Mutating a nanobody against a Paucidesulfovibrio response regulator

The target is a response regulator receiver domain-containing protein from Paucidesulfovibrio.

Target sequence: MNRNEIMILIVDRNPHVREFLGREFRSRGFGICAAGSAEAMRCRLASSTRPDLVILDPDLPPYGEDALLGELCSAHPDLPLVLHGHGVGDYSCPGPGVIELVEKSGRTDALGAAVDRALWRASRRTDAL

Starting nanobody, numbered sequentially: QVQLVESVGGLVQPGDSLRLSCAASGPSSSIIVWAWFRQVPGKEREFVSHIFITGTTEYADSVEGRFTISRDSAKRTVYLQMNTLAPEDTAAYYCAADTLPRDRGPSLSFDASWGQGTLVTVSS

Predicted complex (target, then binder):
């Protein structure tokens, strides 16, 4: 599939957060899709139009936070993740995946910077030292 | 692969301003970072500025406050506004772009695309 937009999947149980972030990033020229559950997320990730980046609040019932993150990192190691939640500072991706951590605050400046870093790190994962 | 073409540079006086541009052509691609670098003959190429897809900017200490990076996504063009130019700014200026491929694999590798460079000379 050849498209010009960078596609972001927003995964958050709160529909207001999905709507707010969708509007904010769409206004910056991103393509946006959203998921309110782990099942919806998996459906989006299995689709023919796979996202380029996921913004995830890992508090997504019924699954525990570690299990969901582990699933993403193992099944989609080439997919950069931005964790956007409360108390997310201790998370890490097992393996070589790109992960950025952002505390929810109601502002999008830190989240936008994390999206930039995640995409750039993903574009340079095989850098020579 | 994206092809980058810089504008013509120039010969200017100390204190002058100059604006460089760099346009991307070729197959559709998602540019996630635009950058400017410069190189003085006999020295290593040095970072000047980045602008990221969300609009976030970064500058080298030597140019911060004097240079401004911007972009026009519709024209697939990045700009470098250089104000208060000094002889120390004399260099070949290069634009660069990083892209994100659409087809994925477990081991993705992205090479930056580079322009051919354009000479800016600041003299008294």
């Amino acid at each position: 599939m050849n498209r010009n937009e960078i596609m972001i999947l927003i995964v958050d149980r709160n529909p207001h957060v999905r709507e707010f972030l969708g509007r904010e990033f769409r206004s910056r020229g991103f393509g946006i899709c959203a998921a309110g559950s782990a099942e919806a997320m998996r459906c989006r990730l299995a689709s023919s139009t796979r996202p380029d980046l996921v913004i995830l609040d890992p508090d997504l019932p019924p699954y525990g936070e570690d299990a969901l993150l582990g699933e993403l990192c193992s099944a989609h190691p080439d997919l950069p993740l931005v964790l956007h939640g409360h108390g997310v500072g201790d998370y890490s991706c097992p393996g070589p995946g790109v992960i950025e951590l952002v505390e929810k605050s109601g502002r999008t400046d830190a989240l936008g910077a994390a999206v930039d870093r995640a995409l750039w790190r993903a574009s340079r994962r095989t850098d020579a030292l | 692969q994206v092809q980058l073409v810089e504008s013509v540079g120039g010969l200017v006086q100390p204190g002058d301003s100059l604006r460089l541009s760099c346009a991307a052509s070729g197959p559709s691609s998602s540019i996630i970072v635009w950058a400017w670098f410069r190189q003085v003959p006999g020295k290593e190429r040095e970072f000047v500025s980045h602008i990221f897809i969300t609009g976030t900017t970064e500058y080298a200490d030597s140019v911060e406050g004097r240079f401004t990076i911007s972009r026009d996504s519709a024209k697939r063009t990045v700009y470098l506004q250089m104000n208060t130019l000094a002889p120390e700014d004399t260099a070949a200026y290069y634009c660069a772009a990083d892209t994100l491929p659409r087809d994925r694999g477990p081991s993705l590798s992205f090479d930056a695309s580079w322009g051919q460079g354009t000479l800016v000379t600041v003299s008294s």

All structures here are computed models, and the effects on binding are estimates drawn from them that no experiment has tested.

Q: Binder A112, in CDR3, makes no steady contact with the target. What is the predicted net effect of A112D on binding?

A: Essentially none. The aspartate finds no lasting partner either, so the added charge seems to go unused. The starting design stays.

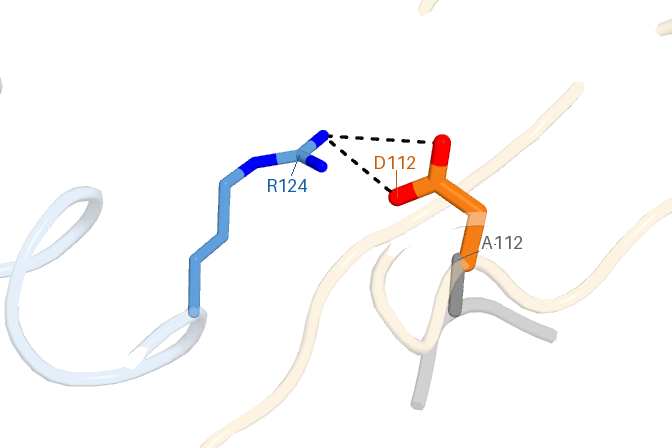
A112D near target R124, with the old side chain gray, the new one orange and target residues blue, as in every close-up. Throughout, dashed lines are the polar contacts of just the one model drawn; a bond that most other predictions lack is treated as absent in the text.

Q: Binder T56, in CDR2, hydrogen bonds to target D116. Which direction does the predicted affinity move with T56D?

A: Sharply downward, and the mutation is dropped. The model cannot place this variant with confidence. Aspartate probably removes a hydrogen bond donor and sets one negative charge against another.

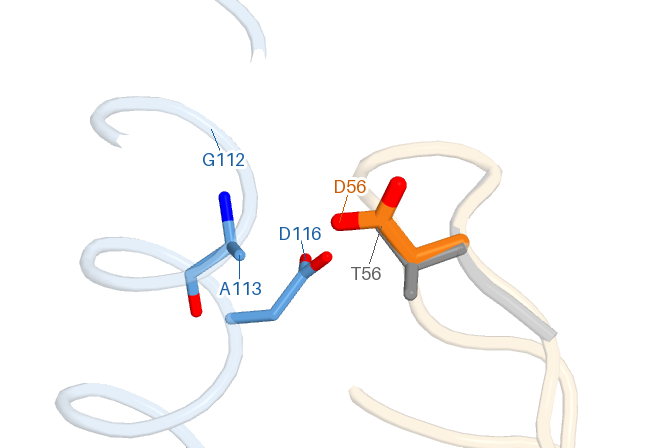
T56D laid onto the earlier pose, with target G112, A113 and D116.

Q: Back in CDR3, where binder A112 has no steady partner, what would you expect A112L to do to the strength of binding, if anything?

A: It is predicted to weaken it, and the binding arrangement becomes uncertain. The contacts do not explain why leucine hurts where aspartate is tolerated. Alanine stays.

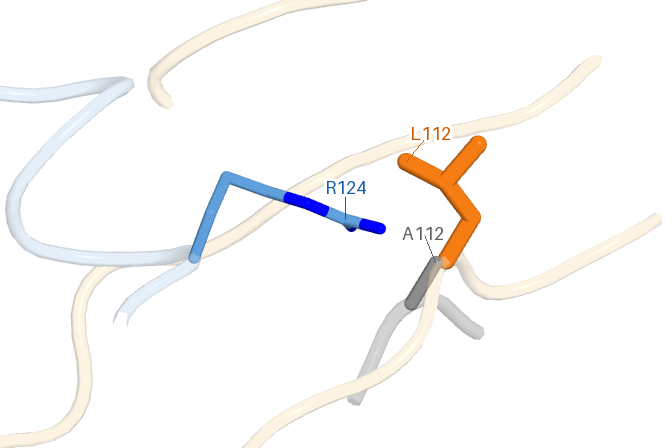
A112L near target R124.

Q: Binder T54, in CDR2, rests against target F30, G112 and D116, and hydrogen bonds to D116 through both backbone and side chain. Will the target be bound less tightly after T54K?

A: Yes, far less tightly in the prediction, with no reliable placement of the binder. Lysine might seem a good match for D116, but its long, charged side chain probably cannot fit this close, partly hydrophobic site. It is discarded.

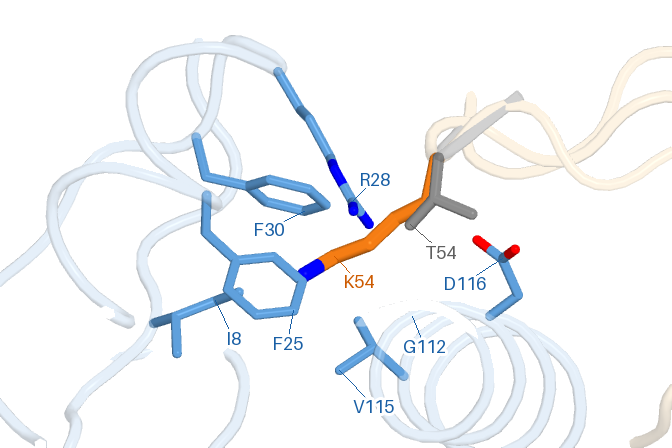
T54K laid onto the earlier pose, with target residues including F30, G112, V115 and D116.

Q: Binder S30, in CDR1, hydrogen bonds to the backbone of target N4 and touches I6. Would the S30P variant bind more weakly than the best design so far, or more strongly?

A: More strongly, the model suggests. Proline gives up the hydrogen bond but lies against both N4 and I6, while binder L100 gains contact with target L119. The ring probably suits the nonpolar I6 and may stiffen the loop. S30P is carried forward.

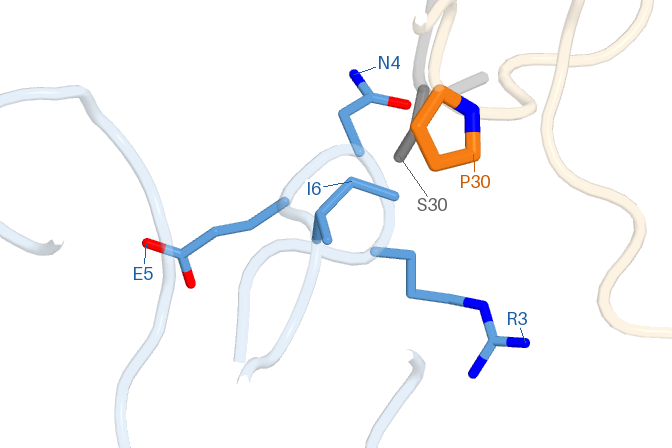
S30P beside target R3, N4, E5 and I6.

Q: With P30 in place, binder T54 touches target F30 and D116 and keeps its hydrogen bonds to D116. What is the net effect on binding when the best design so far acquires T54A?

A: A large predicted gain. Alanine nestles against target F30, G112 and V115, and forms backbone hydrogen bonds with R28 and D116. Binder I53, G55 and T56 also gain backbone hydrogen bonds to D116.

The smaller side chain probably lets the CDR2 turn settle around that carboxylate, which would also fit the loss with lysine. The gain comes although binder H50 and D98 lose interactions with target W120, and binder I32 leaves target S123. T54A is kept.

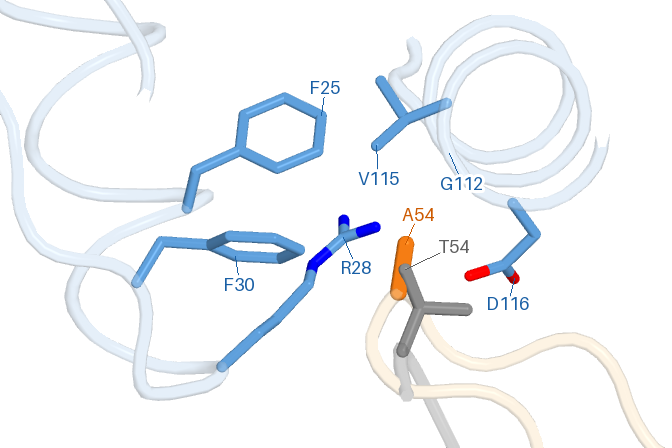
T54A among target F25, R28, F30, G112, V115 and D116.

Q: Binder A54 now sits against target F30, G112 and V115, with backbone hydrogen bonds to R28 and D116. Which way does the affinity move with A54H?

A: Steeply downward in the model, which no longer finds a convincing complex. Alanine, threonine, lysine and histidine together suggest a tight size limit here. Alanine remains.

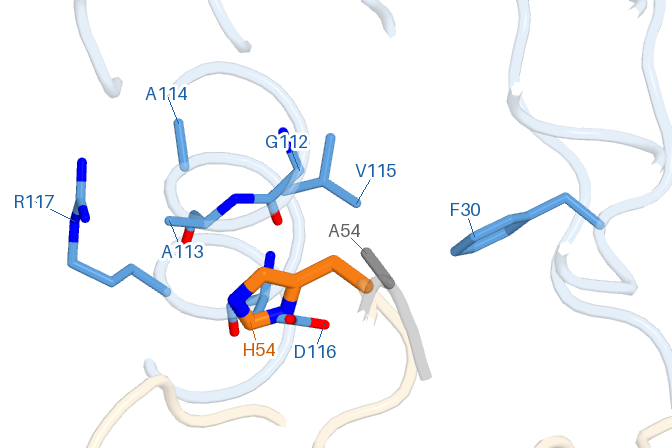
A54H laid onto the earlier pose, with target F30 and G112 through R117.

Q: Binder I53, in CDR2, contacts target I6 and F30, and its backbone hydrogen bonds to D116. What would you expect I53L to do to binding?

A: Probably weaken it, according to the model. Leucine retains all those interactions, although binder R104 loses its packing against target D78. The contacts offer no clear explanation; isoleucine's branching near the backbone may simply fit better. Isoleucine is retained.

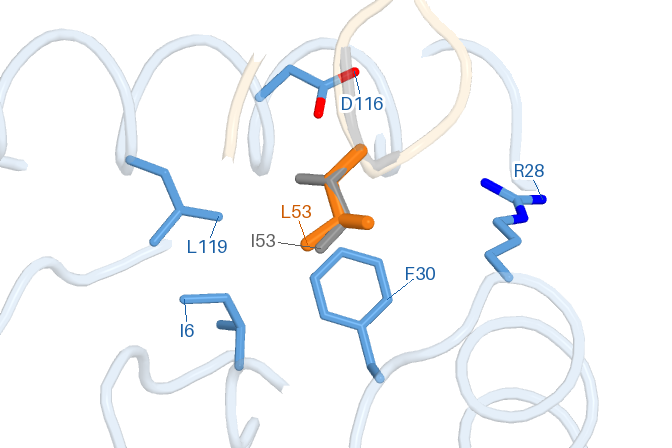
I53L with target I6, R28, F30, D116 and L119.

Q: Binder S107, in CDR3, has no lasting contact with the target. Will the target be held less tightly after S107E?

A: No, about equally tightly by prediction. Glutamate also fails to engage the target, presumably remaining in solvent. The mutation is not adopted.

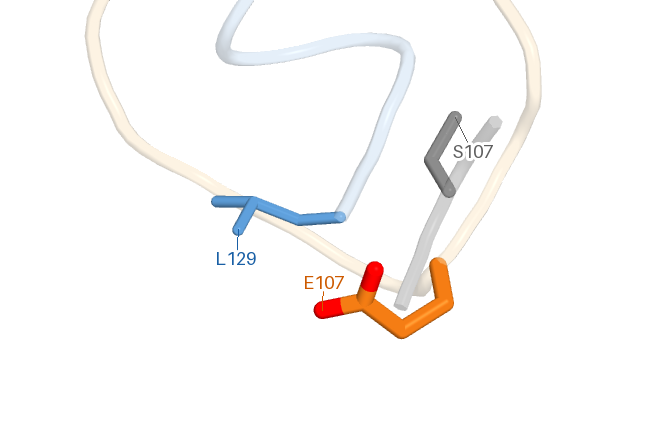
S107E near target L129.

Q: Binder F52, in CDR2, lies against target D116 and W120. Would the F52R variant bind more weakly or more strongly than the best design so far?

A: Much more weakly is the prediction, and the binder's position becomes doubtful. Arginine could in principle pair with D116, but that apparently cannot replace an aromatic ring against tryptophan. The variant is set aside.

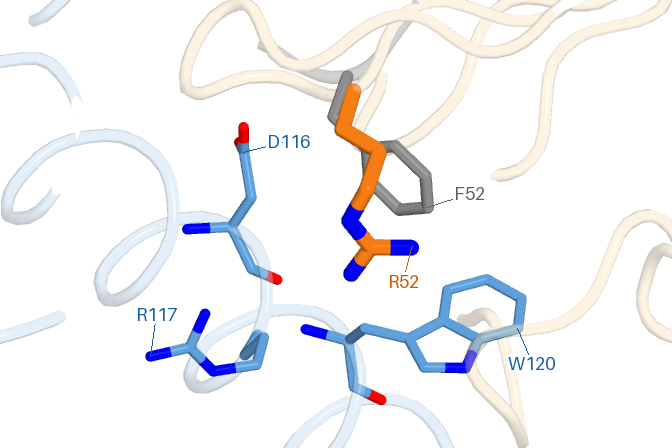
F52R laid onto the earlier pose, with target D116, R117 and W120.

Q: Returning to binder S107, which has no steady partner in the target, what net effect on binding does S107T have?

A: No appreciable effect is predicted. Threonine, like serine and glutamate, forms no steady contact, so this position seems to contribute little. Serine stays.

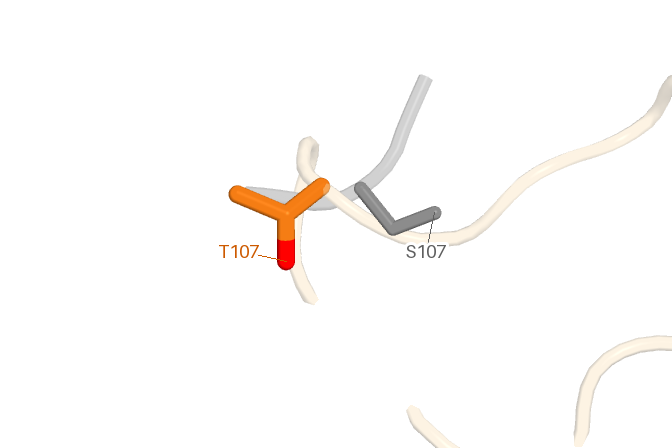
S107T, with no target residue close enough to be drawn.

Q: Binder F52 still rests against target D116 and W120. In which direction does F52E move the affinity?

A: Far downward in the prediction, again without a trustworthy docked structure. Glutamate may repel D116, but since both charges fare badly, the likelier shared cause is loss of the hydrophobic ring beside W120. Phenylalanine is kept.

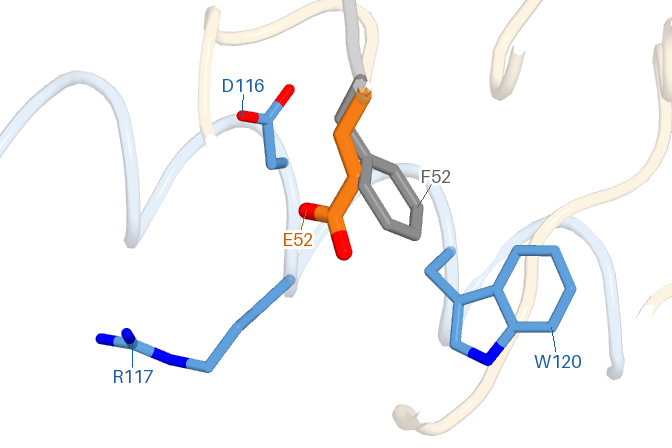
F52E laid onto the earlier pose, with target D116, R117 and W120.

Q: Binder R102, in CDR3, forms a salt bridge with target D52 and hydrogen bonds to the backbone of R3 and E5. What, if anything, would you expect R102Y to do to binding?

A: Probably very little, the model says. Tyrosine only grazes target R3 and N4, and the binder shifts. Binder A35, F37 and H50 now reach target L129, while binder I32, I53 and R76 lose interactions with target W120, D116 and N4, respectively. Gains and losses may cancel, so a tie need not mean that arginine is idle. R102 stays.

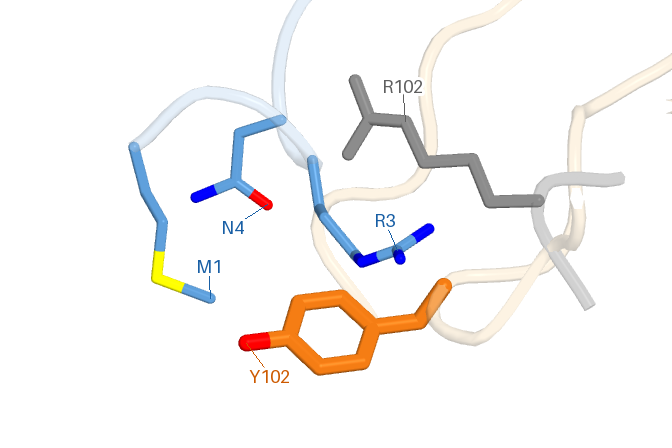
R102Y with target M1, R3 and N4, the old binder laid onto the new pose.

Q: Binder R104, in CDR3, touches target D78 and forms a salt bridge with it, but also lies near the positive target R50. Will binding be less tight after R104K?

A: No, it is predicted to be about as tight. Lysine only brushes D78. The salt bridge may be worth little, perhaps because repulsion from R50 offsets it. The best design so far is unchanged.

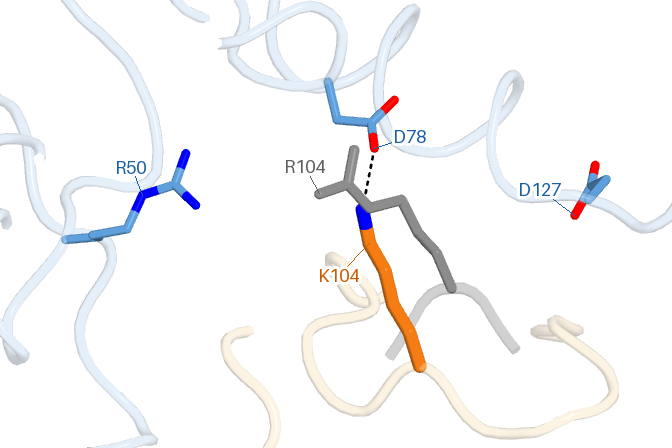
R104K with target R50, D78 and D127.

Q: Binder S28, in CDR1, now makes only glancing contact with target N2, R3 and N4. Would the S28R variant be a weaker binder or a stronger one?

A: Probably neither; the two are modelled as roughly equal. Arginine settles against N4, while binder L100 loses contact with target A122. Extra contact at this edge seems to buy little, and S28R is left out.

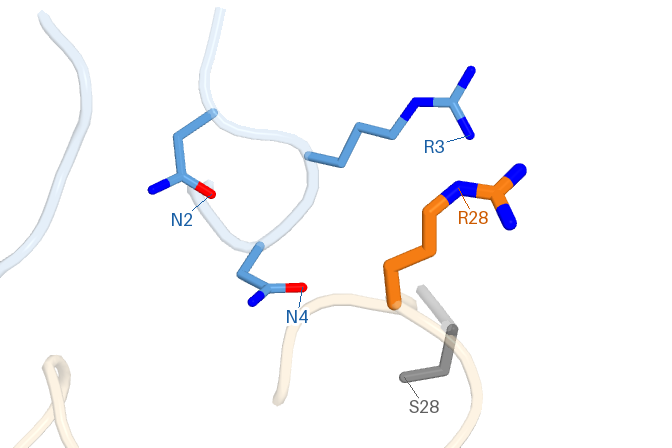
S28R beside target N2, R3 and N4.

Q: Binder D98, in CDR3, touches target W120 and forms a salt bridge with R124. What is the net effect of D98R on binding?

A: A predicted net gain. Arginine forms a salt bridge with target D127, hydrogen bonds to the backbone of S123 and leans against S123 and L129. The binder shifts, bringing its L108 onto target D52 and P80, and its F110 onto target A122. Binder I32, R71 and R76 lose interactions with target W120, R28 and N4, respectively.

Reversing the charge appears to work because the longer side chain reaches a different partner near the target's C-terminus, and the new CDR3 packing may help too. D98R is carried forward.

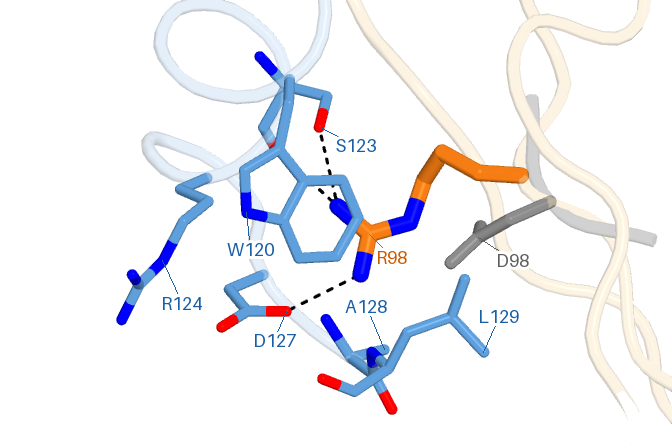
D98R with target W120, S123, R124, D127, A128 and L129.

Q: Binder I32, in CDR1, sits against target I6 and L119. Which direction does the affinity take with I32L?

A: Downward, by prediction. Leucine keeps L119 but trades I6 for W120. Binder V33 loses its contact with W120, and binder R98 loses both its packing and its hydrogen bond with target S123. The differently branched side chain probably unsettles these neighbors, so isoleucine stays.

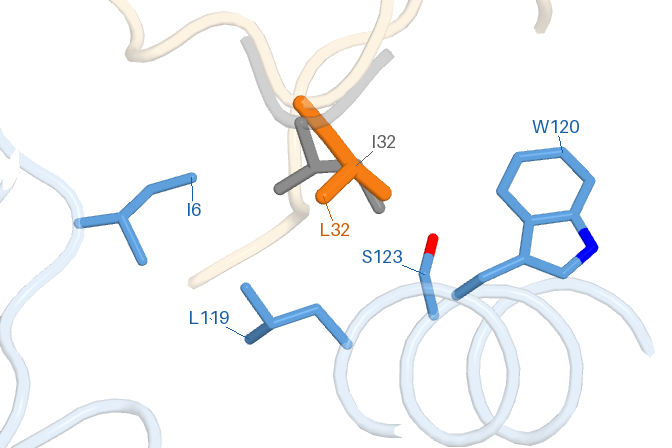
I32L with target I6, L119, W120 and S123.

The best design overall carries S30P, T54A and D98R. It has a confidently modelled interface and is predicted to bind far better than the starting nanobody.

Final sequence: QVQLVESVGGLVQPGDSLRLSCAASGPSSPIIVWAWFRQVPGKEREFVSHIFIAGTTEYADSVEGRFTISRDSAKRTVYLQMNTLAPEDTAAYYCAARTLPRDRGPSLSFDASWGQGTLVTVSS

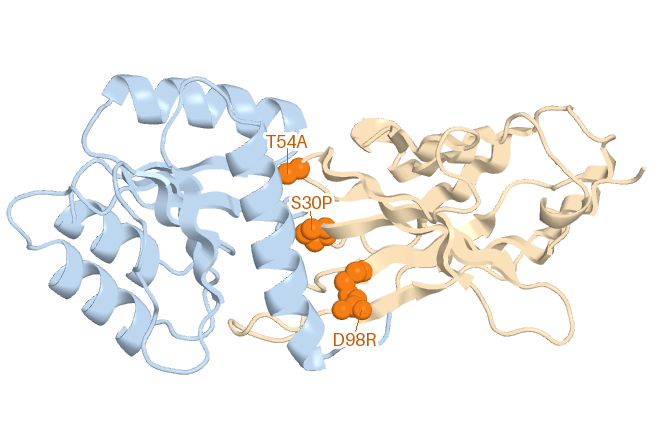
The whole final complex, with the target pale blue, the binder pale orange and the side chains that differ from the start as orange spheres.

On this target, the predictions favor a CDR2 turn that wraps closely around target D116 and offers it backbone hydrogen bonds from binder positions 53 to 56. Position 54 does best with a small side chain, alanine, against target F30, G112 and V115. Position 56 suits the hydrogen bond donor threonine, and position 52 suits an aromatic ring beside target W120.

Around the target's hydrophobic I6, F30 and L119, the models favor proline at binder position 30 and isoleucine at 32 and 53. In CDR3 they favor arginine at 98, reaching target D127, in an arrangement that also brings binder L108 and F110 against the target. The mutations tried at binder positions 28, 102, 104 and 107 make little predicted difference.

The predictions argue against bulk at binder position 54, either charge at 52, an acid at 56, and leucine at 32, 53 or 112.